# Designing an antibody Fv against an archaeal RelE/ParE family toxin

The target is a type II toxin-antitoxin system RelE/ParE family toxin from Archaea.

Target sequence: MTFTVTLASQPRKFIKKLSEPNLARVFKKLDALSSNPLPKGAKIVEGRREKTYRVRAGDIRILYTVFWEEKVVLISIIDRRPTAYR

Starting Fv, numbered sequentially along each chain: VH: QVQLVQSGAEVKKPGSSVKVSCKASGGTFSKHAISWVRQAPGQGLEWMGGIFPANGVTNYAQKFQGRVTITADESTSTAYMELSSLRSEDTAVYYCARPEYPVLYGLAIWGQGTMVTVSS VL: DIQMTQSPSTLSASVGDRVTITCRASRDIDFELAWYQQKPGKAPKLLIYLDDRLQSGVPSRFSGSGSGTEFTLTISSLQPDDFATYYCQQEHDDLPLTFGGGTKVEIK

Computed backbone of the complex, before any changes:
Amino acid sequence: MTFTVTLASQPRKFIKKLSEPNLARVFKKLDALSSNPLPKGAKIVEGRREKTYRVRAGDIRILYTVFWEEKVVLISIIDRRPTAYR
Amino acid sequence: QVQLVQSGAEVKKPGSSVKVSCKASGGTFSKHAISWVRQAPGQGLEWMGGIFPANGVTNYAQKFQGRVTITADESTSTAYMELSSLRSEDTAVYYCARPEYPVLYGLAIWGQGTMVTVSS
Amino acid sequence: DIQMTQSPSTLSASVGDRVTITCRASRDIDFELAWYQQKPGKAPKLLIYLDDRLQSGVPSRFSGSGSGTEFTLTISSLQPDDFATYYCQQEHDDLPLTFGGGTKVEIK
């Protein structure tokens, strides 16, 4: 099953700032989510209103929601660590 | 390497329909939006519409709304564009194209084009 | 739909010239603009995406700049292979996409 990946406003603006290697790394990860939105290493992000998952491309984290019926993966946030205190 | 291979040239009469195919090979079909772009002789590029094959969602340029239908068949990795009620102004080369990545950032991959001639 | 206006529609230049082509959007598209090169009888070739990112295999003499509603494609030193028609295309909306009217670069 294949999913359409779409970017919200913040991710669209963020990817403008990426170096070419990091942009390629992010696009490769998004391509993988299109094939399997729950890959090994995906984690649930707590405290969000919508069920939100997180994957990483190096030090870049990607937060997304899966709309299973619509076959859509909505990328809601792309940013660099560490805005989190883990 | 990803290729988009289109169906052959067509000669059509006014008032008829044409259906152009675009078969993807060497890559993943369903992950990428497919766009249809036409170019009349001596004219610029004109986006007609597109489809997300994974969920079948389409969008059409307002100019073509009601005359164009874009479909995709995942099992054959083929997208189709059908234009109805043809007129001489529809004489053009019709291209299919897609981005390299799942998101819509630049149409990196183009079909070879299909000439459609509408003669009265 | 977002309307894209290119200028000039035709440009005459000599090999070695610096060439600048302008594209204006009917509303703010941030940086989400692509540039294409097309030669007669051939499909368009992607040159630049996301305003200023060079597609793989495209010579570094090509560059893009701009933001908001006004964007430029620059060829720093025109080569014989660069005589072609150039199109901008907004990529701000997922769909629909829209192209500019084109700029033909001709030998002077």

All structures and effects on binding described here are computational predictions, not measurements.

## The light-chain edge

Introduced into the binder, VL D30G + D94Y gives a predicted affinity that is improved. VL Asp30, in CDR-L1, only grazes target Lys13, and glycine makes no lasting contact there. In CDR-L3, VL Asp94 gives up a salt bridge to target Arg12, and the new tyrosine lies against Thr6 on a target strand.

Aromatic packing may be worth more here than an exposed ion pair, although either substitution could be responsible for the gain. Both are carried forward.

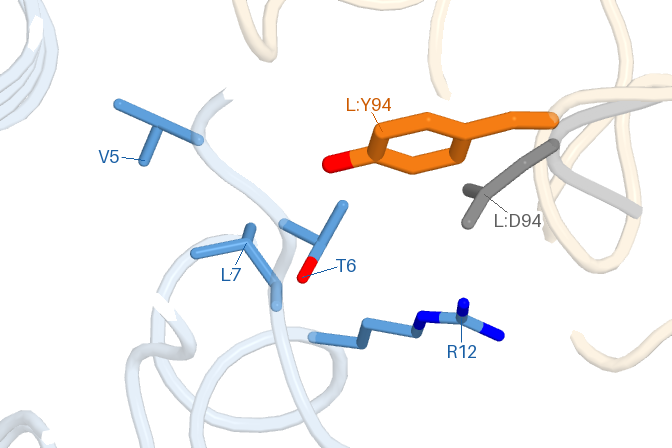
VL D94Y near target Val5, Thr6, Leu7 and Arg12, with the old side chain in gray, the new one in orange and target residues in blue. These views use one predicted model apiece and draw its polar contacts as dashes; only those that persist from model to model count as bonds in the text.

## CDR-H3 and CDR-H2

The next candidate tries VH Y101L + P102S; binding to the target drops, per the model. In CDR-H3, VH Leu101 rests against Phe27 on a target helix, as the tyrosine does. VH Pro102 packs against target Asp31, whereas the serine only brushes target Val5, Asp31 and Ser34. VH Ala54 also loses its contact with target Phe3.

Removing a large ring and a rigid proline together may leave the loop less firmly seated. Neither substitution is kept from this candidate.

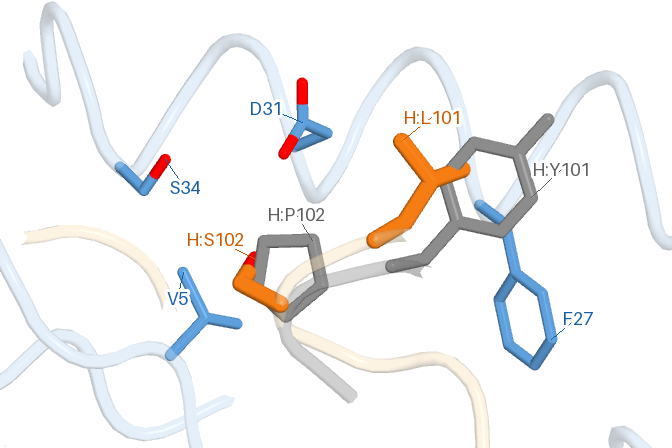
VH Y101L + P102S beside target Val5, Phe27, Asp31 and Ser34.

When the binder is modified through VH Y101R + L104P, its predicted affinity for the target rises. VH Arg101 preserves the packing against target Phe27, something arginine's long chain and flat guanidinium group are well suited to. VH Leu104 also touches that ring, but its proline replacement has no steady partner on the target.

The contacts alone do not explain the gain. Proline may restrict the loop to a useful shape, but its effect cannot be separated from the arginine's. Both join the best design so far.

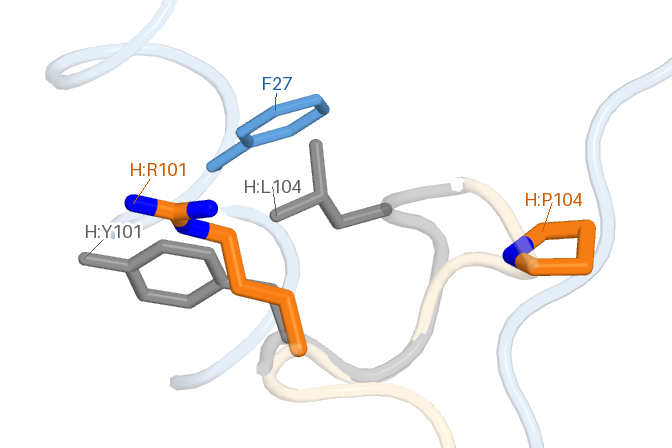
VH Y101R + L104P with target Phe27.

For predicted binding to the target, VH F52T + N55S is very harmful. In the best design so far, these CDR-H2 residues have distinct jobs: VH Phe52 covers Thr4 on the target strand, and VH Asn55 hydrogen-bonds to the backbone of target Glu70.

The candidate cannot be placed reliably on the target, so its contacts are unknown. Both replacements are shorter and may simply fail to reach their partners. The pair is dropped.

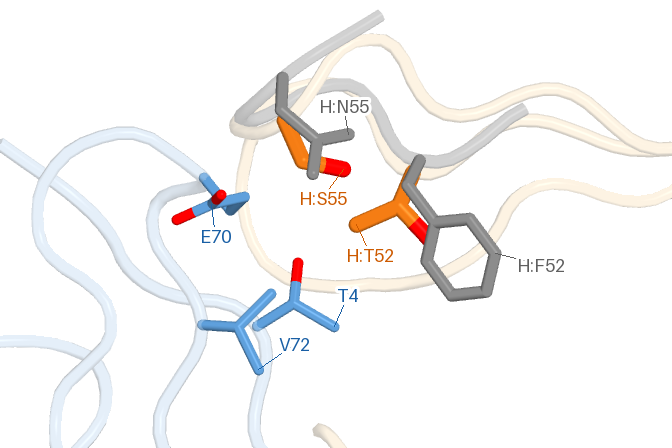
VH F52T + N55S laid onto the earlier design's pose, with target Thr4, Glu70 and Val72.

What VH P102S does on its own, basically, is boost predicted binding. The proline packs against target Val5 and Asp31. Serine keeps the first contact and hydrogen-bonds to target Asp31 through both its side chain and its backbone. Proline, with neither a hydroxyl nor a backbone NH, cannot donate such bonds.

The neighbors adjust too. VH Arg101 now lies against target Asp31 and takes over the salt bridge from VH Lys31, while VH Ala54 gains contact with target Thr2. The serine is carried forward. The same substitution is part of a losing pair with VH Y101L, on a loop that still has VH Leu104, so its value probably depends on the surrounding residues.

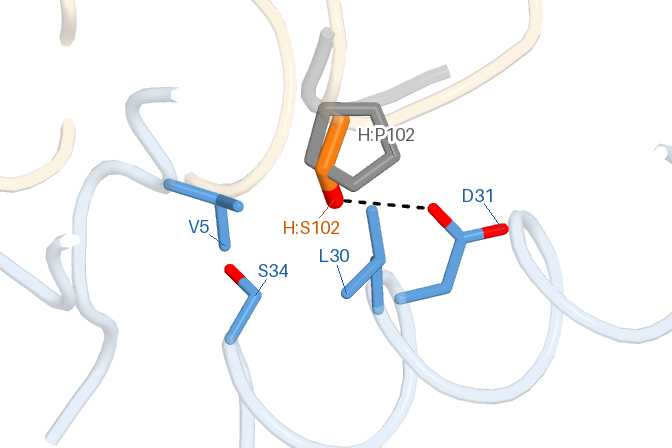
VH P102S among target Val5, Leu30, Asp31 and Ser34.

Introducing VH P99A + R101L gives a predicted affinity that is badly compromised. Neither proline nor alanine at VH position 99 holds a target contact. VH Leu101 still packs against target Phe27 and Asp31, but it cannot form the salt bridge, which returns to VH Lys31. Meanwhile, VH Ser102 loses its packing with target Val5, and VH Val103 with target Leu7.

Hydrophobic contact alone seems a poor replacement for the arginine, although losing the proline could also reshape the loop. The best design so far stands.

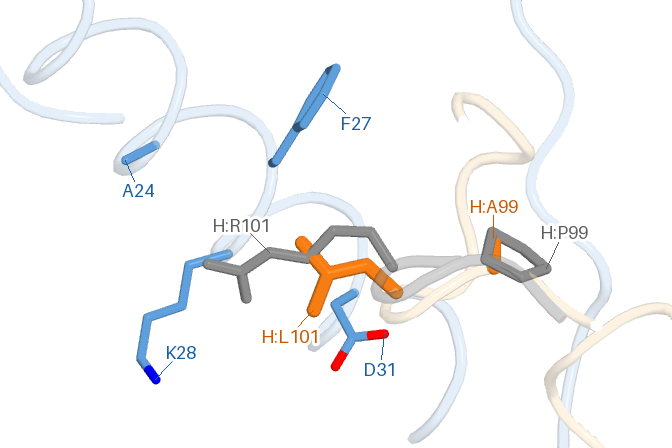
VH P99A + R101L with target Ala24, Phe27, Lys28 and Asp31.

## Contact residues and their neighbors across VH and VL

With VH V103I + VL E91I, binding drops sharply, per the model. VH Val103 sits against target Leu7 and Phe27, a hydrophobic patch between strand and helix, while VL Glu91 has no consistent target contact.

No trustworthy bound arrangement emerges for this candidate. The extra carbon of isoleucine might crowd the patch, or replacing the glutamate might disturb how the binder's own loops fit together. Both substitutions are discarded.

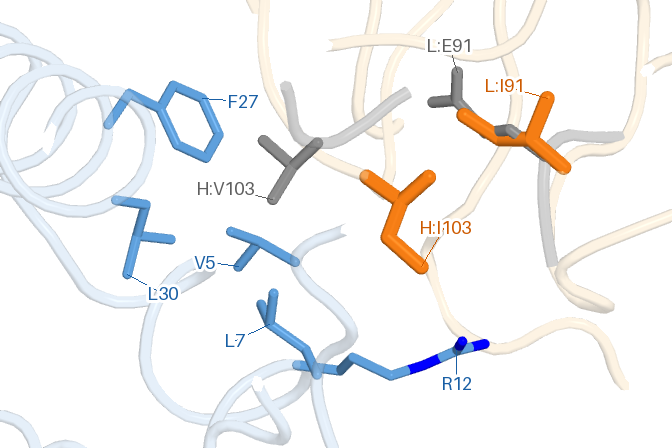
VH V103I + VL E91I with target Val5, Leu7, Arg12, Phe27 and Leu30.

Modified through VH S30N + VL E91I, the binder sees its predicted affinity fall steeply. VH Ser30, in CDR-H1, touches Thr2 near the target's N-terminus. The modelled complex is too uncertain to show what asparagine does there.

Two much poorer candidates now share VL E91I, which suggests that the glutamate has a supporting role. It is never changed alone, however, so this remains an inference. Neither substitution is retained.

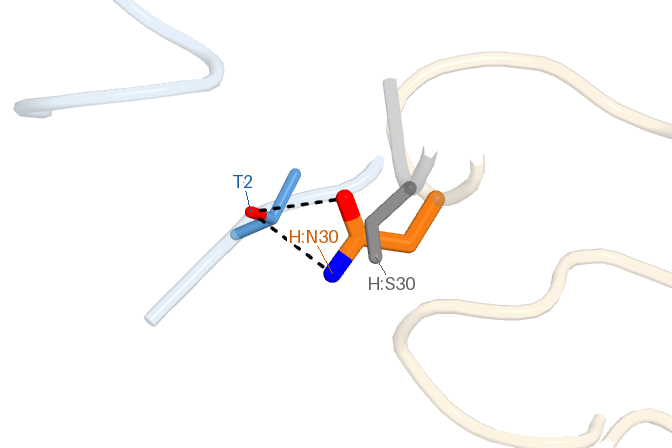
VH S30N next to target Thr2.

For modelled binding, VL E32D + L50D is very harmful. In the best design so far, VL Glu32 forms a salt bridge with target Arg12, and VL Leu50 lightly touches target Ile15, Lys16 and Phe27.

This candidate also lacks a dependable placement. Aspartate at VL position 32 keeps the charge but may be too short for the bridge. At VL position 50, it could put a carboxylate beside a partly hydrophobic surface, where shedding water is costly. The pair is left behind.

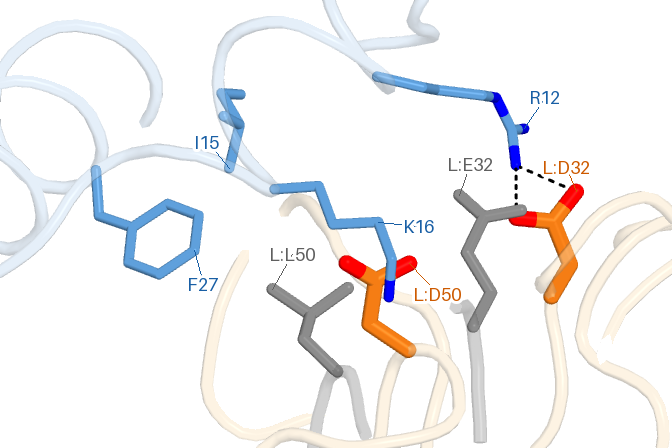
VL E32D + L50D with target Arg12, Ile15, Lys16 and Phe27.

What VH R101L + VL H92Y does is greatly reduce predicted binding. It replaces the partners of two charged target residues: VH Arg101 pairs with target Asp31, and VL His92 makes both backbone and side-chain hydrogen bonds to target Arg12.

The new contacts cannot be read with confidence. Leucine necessarily forfeits the salt bridge, and the larger tyrosine may not fit where the histidine does. The best design so far is unchanged.

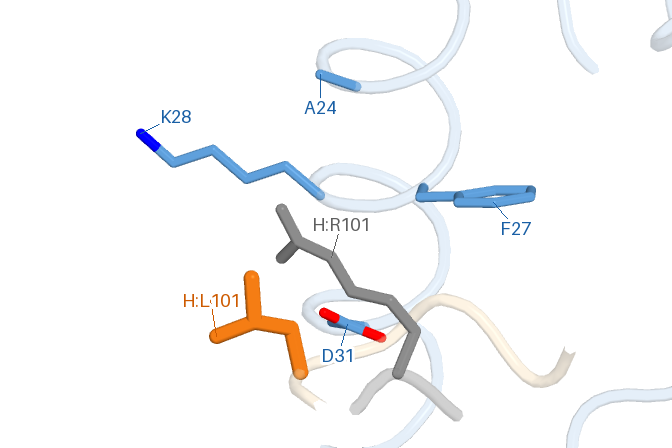
VH R101L laid onto the earlier design's pose, with target Ala24, Phe27, Lys28 and Asp31.

## The heavy-chain loops around target Asp31

Introduced into the binder, VH R101L + A108D leaves the expected affinity severely compromised. The leucine only skims target Phe27 and Asp31, where the arginine provides both packing and a salt bridge. VH Val103 loses target Leu7, and VH Lys31 again picks up the bridge to target Asp31, apparently without making up the loss.

VH position 108 has no steady target contact before or after, so any effect of its new charge is probably indirect. Every candidate containing VH R101L fares much worse, which points to the arginine's importance, though each carries a second substitution. This pair is also dropped.

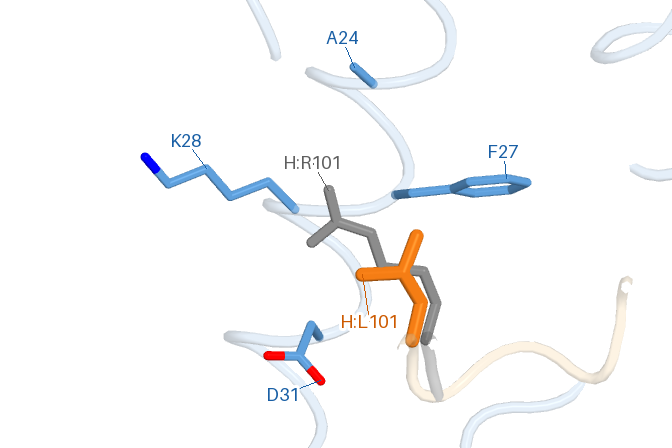
VH R101L facing target Ala24, Phe27, Lys28 and Asp31.

Another candidate tries VH S30M + S102G; binding drops, per the model. Methionine keeps the contact that VH Ser30 makes with target Thr2. VH Gly102, however, loses the serine's hydrogen bonds to target Asp31 and its packing with target Val5, retaining only faint contact with target Phe27 and Asp31.

Elsewhere, VH Lys31 stops packing against target Ser34 and Ser35, and VH Ala54 leaves target Phe3. There are gains, including VH Pro104 against target Phe27 and VL Tyr94 against target Thr6, but they do not appear to compensate. The missing hydroxyl and a more flexible loop are plausible causes, and both serines stay.

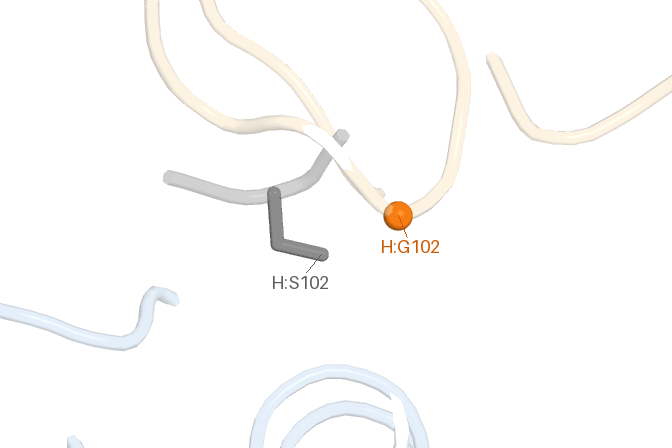
VH S102G with the old binder laid onto the new pose and no target residue close enough to be drawn.

When the binder is modified through VH R101W + S102L, its computed affinity falls a long way. The tryptophan hardly reaches target Asp31 and does not take over the packing with target Phe27. The leucine lies against target Asp31 without the serine's hydrogen bonds.

VH Lys31 recovers its salt bridge, but packing with target Ser35 and Phe3 is lost. Bulky, largely nonpolar side chains seem to be poor company for the target's carboxylate. Neither is adopted.

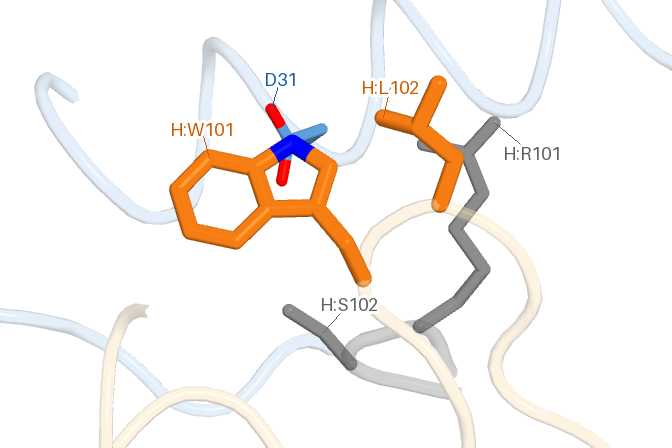
VH R101W + S102L at target Asp31, with the old binder laid onto the new pose.

For predicted binding, VH A54Q + S102H is strongly harmful. VH Ala54 touches target Thr2 and Phe3, whereas glutamine keeps only the threonine. VH His102 still hydrogen-bonds to target Asp31, but it loses the backbone bond and packs against target Phe27 and Lys28 instead of Val5.

CDR-H3 gains other contacts with target Leu23 and Phe27, while VH Ser30 loses target Thr2 and VH Lys31 no longer packs against target Ser34 and Ser35. The larger side chains may shift how the heavy chain sits, so that keeping a hydrogen bond is not enough. The candidate is set aside.

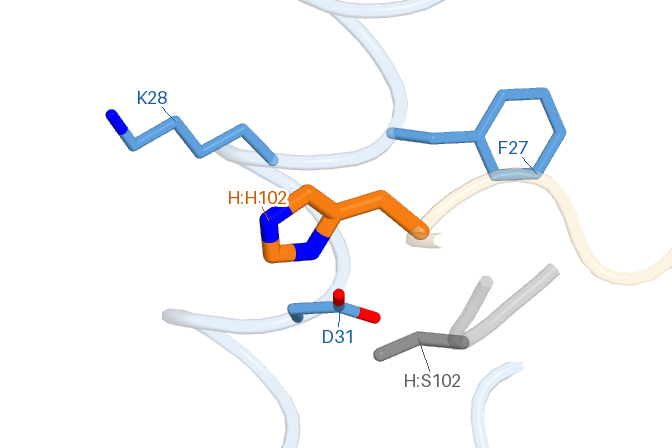
VH S102H with target Phe27, Lys28 and Asp31, the old binder laid onto the new pose.

What VH S102D + Y105H does, basically, is cut predicted binding by a wide margin. It replaces the serine that hydrogen-bonds to target Asp31 and the tyrosine that rests against target Ile15.

Without a reliable structure of this complex, the explanation rests on chemistry. Aspartate would probably repel target Asp31, and histidine offers target Ile15 a smaller, more polar ring. Neither substitution is carried forward.

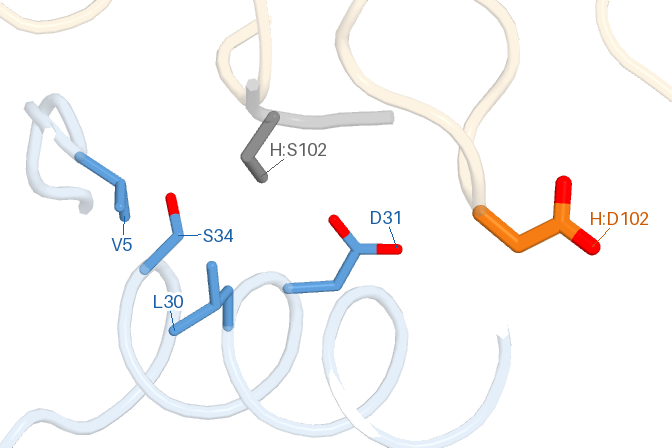
VH S102D laid onto the earlier design's pose, with target Val5, Leu30, Asp31 and Ser34.

## The interface as a whole

The best design overall combines VH Y101R + P102S + L104P with VL D30G + D94Y. Its predicted binding is far better than that of the starting Fv, and its interface is modelled with moderate confidence.

Final sequence: VH: QVQLVQSGAEVKKPGSSVKVSCKASGGTFSKHAISWVRQAPGQGLEWMGGIFPANGVTNYAQKFQGRVTITADESTSTAYMELSSLRSEDTAVYYCARPERSVPYGLAIWGQGTMVTVSS VL: DIQMTQSPSTLSASVGDRVTITCRASRDIGFELAWYQQKPGKAPKLLIYLDDRLQSGVPSRFSGSGSGTEFTLTISSLQPDDFATYYCQQEHDYLPLTFGGGTKVEIK

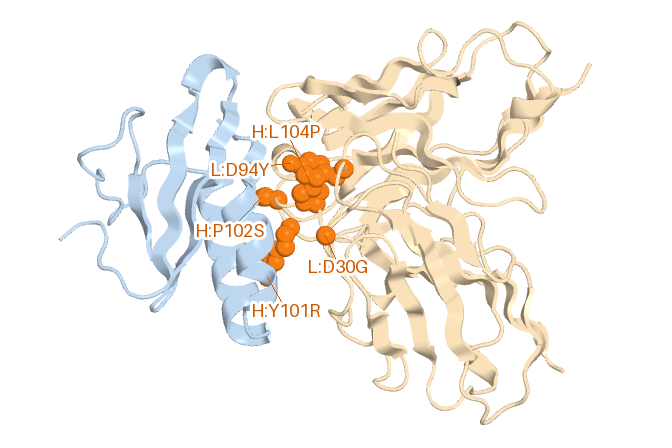
The whole final complex, with the target in pale blue, the binder in pale orange and side chains that differ from the start as orange spheres.

The predictions favor a CDR-H3 that satisfies target Asp31 while covering the hydrophobic surface beside it. That means a small hydrogen-bond donor at VH position 102, where serine is the only substitution whose benefit is isolated, and a long, positive arginine at VH position 101. VH Val103 and Tyr105 supply the packing against target Leu7, Phe27 and Ile15. Around them, the favored design keeps VH Lys31 on the target helix, VH Ser30, Phe52 and Ala54 along the target's N-terminal segment, and VH Asn55 at the backbone of target Glu70.

On the light chain, the favored design meets the target's charges with complementary partners. VL Glu32 and His92 engage target Arg12, VL Asp51 and Asp52 pair with target Lys16, and VL Arg53 pairs with target Glu20, though these last three binder residues are never varied. VL Gly30 and Tyr94 help as a pair, but neither holds a steady contact in the final model.

The predictions disfavor candidates with leucine or tryptophan at VH position 101, or with glycine, bulky or acidic residues at VH position 102. They also argue against shortening the CDR-H2 contact residues, putting aspartates at VL positions 32 and 50, and replacing VL Glu91 with isoleucine. Each of these warnings comes from paired substitutions, so the share of any single residue remains uncertain.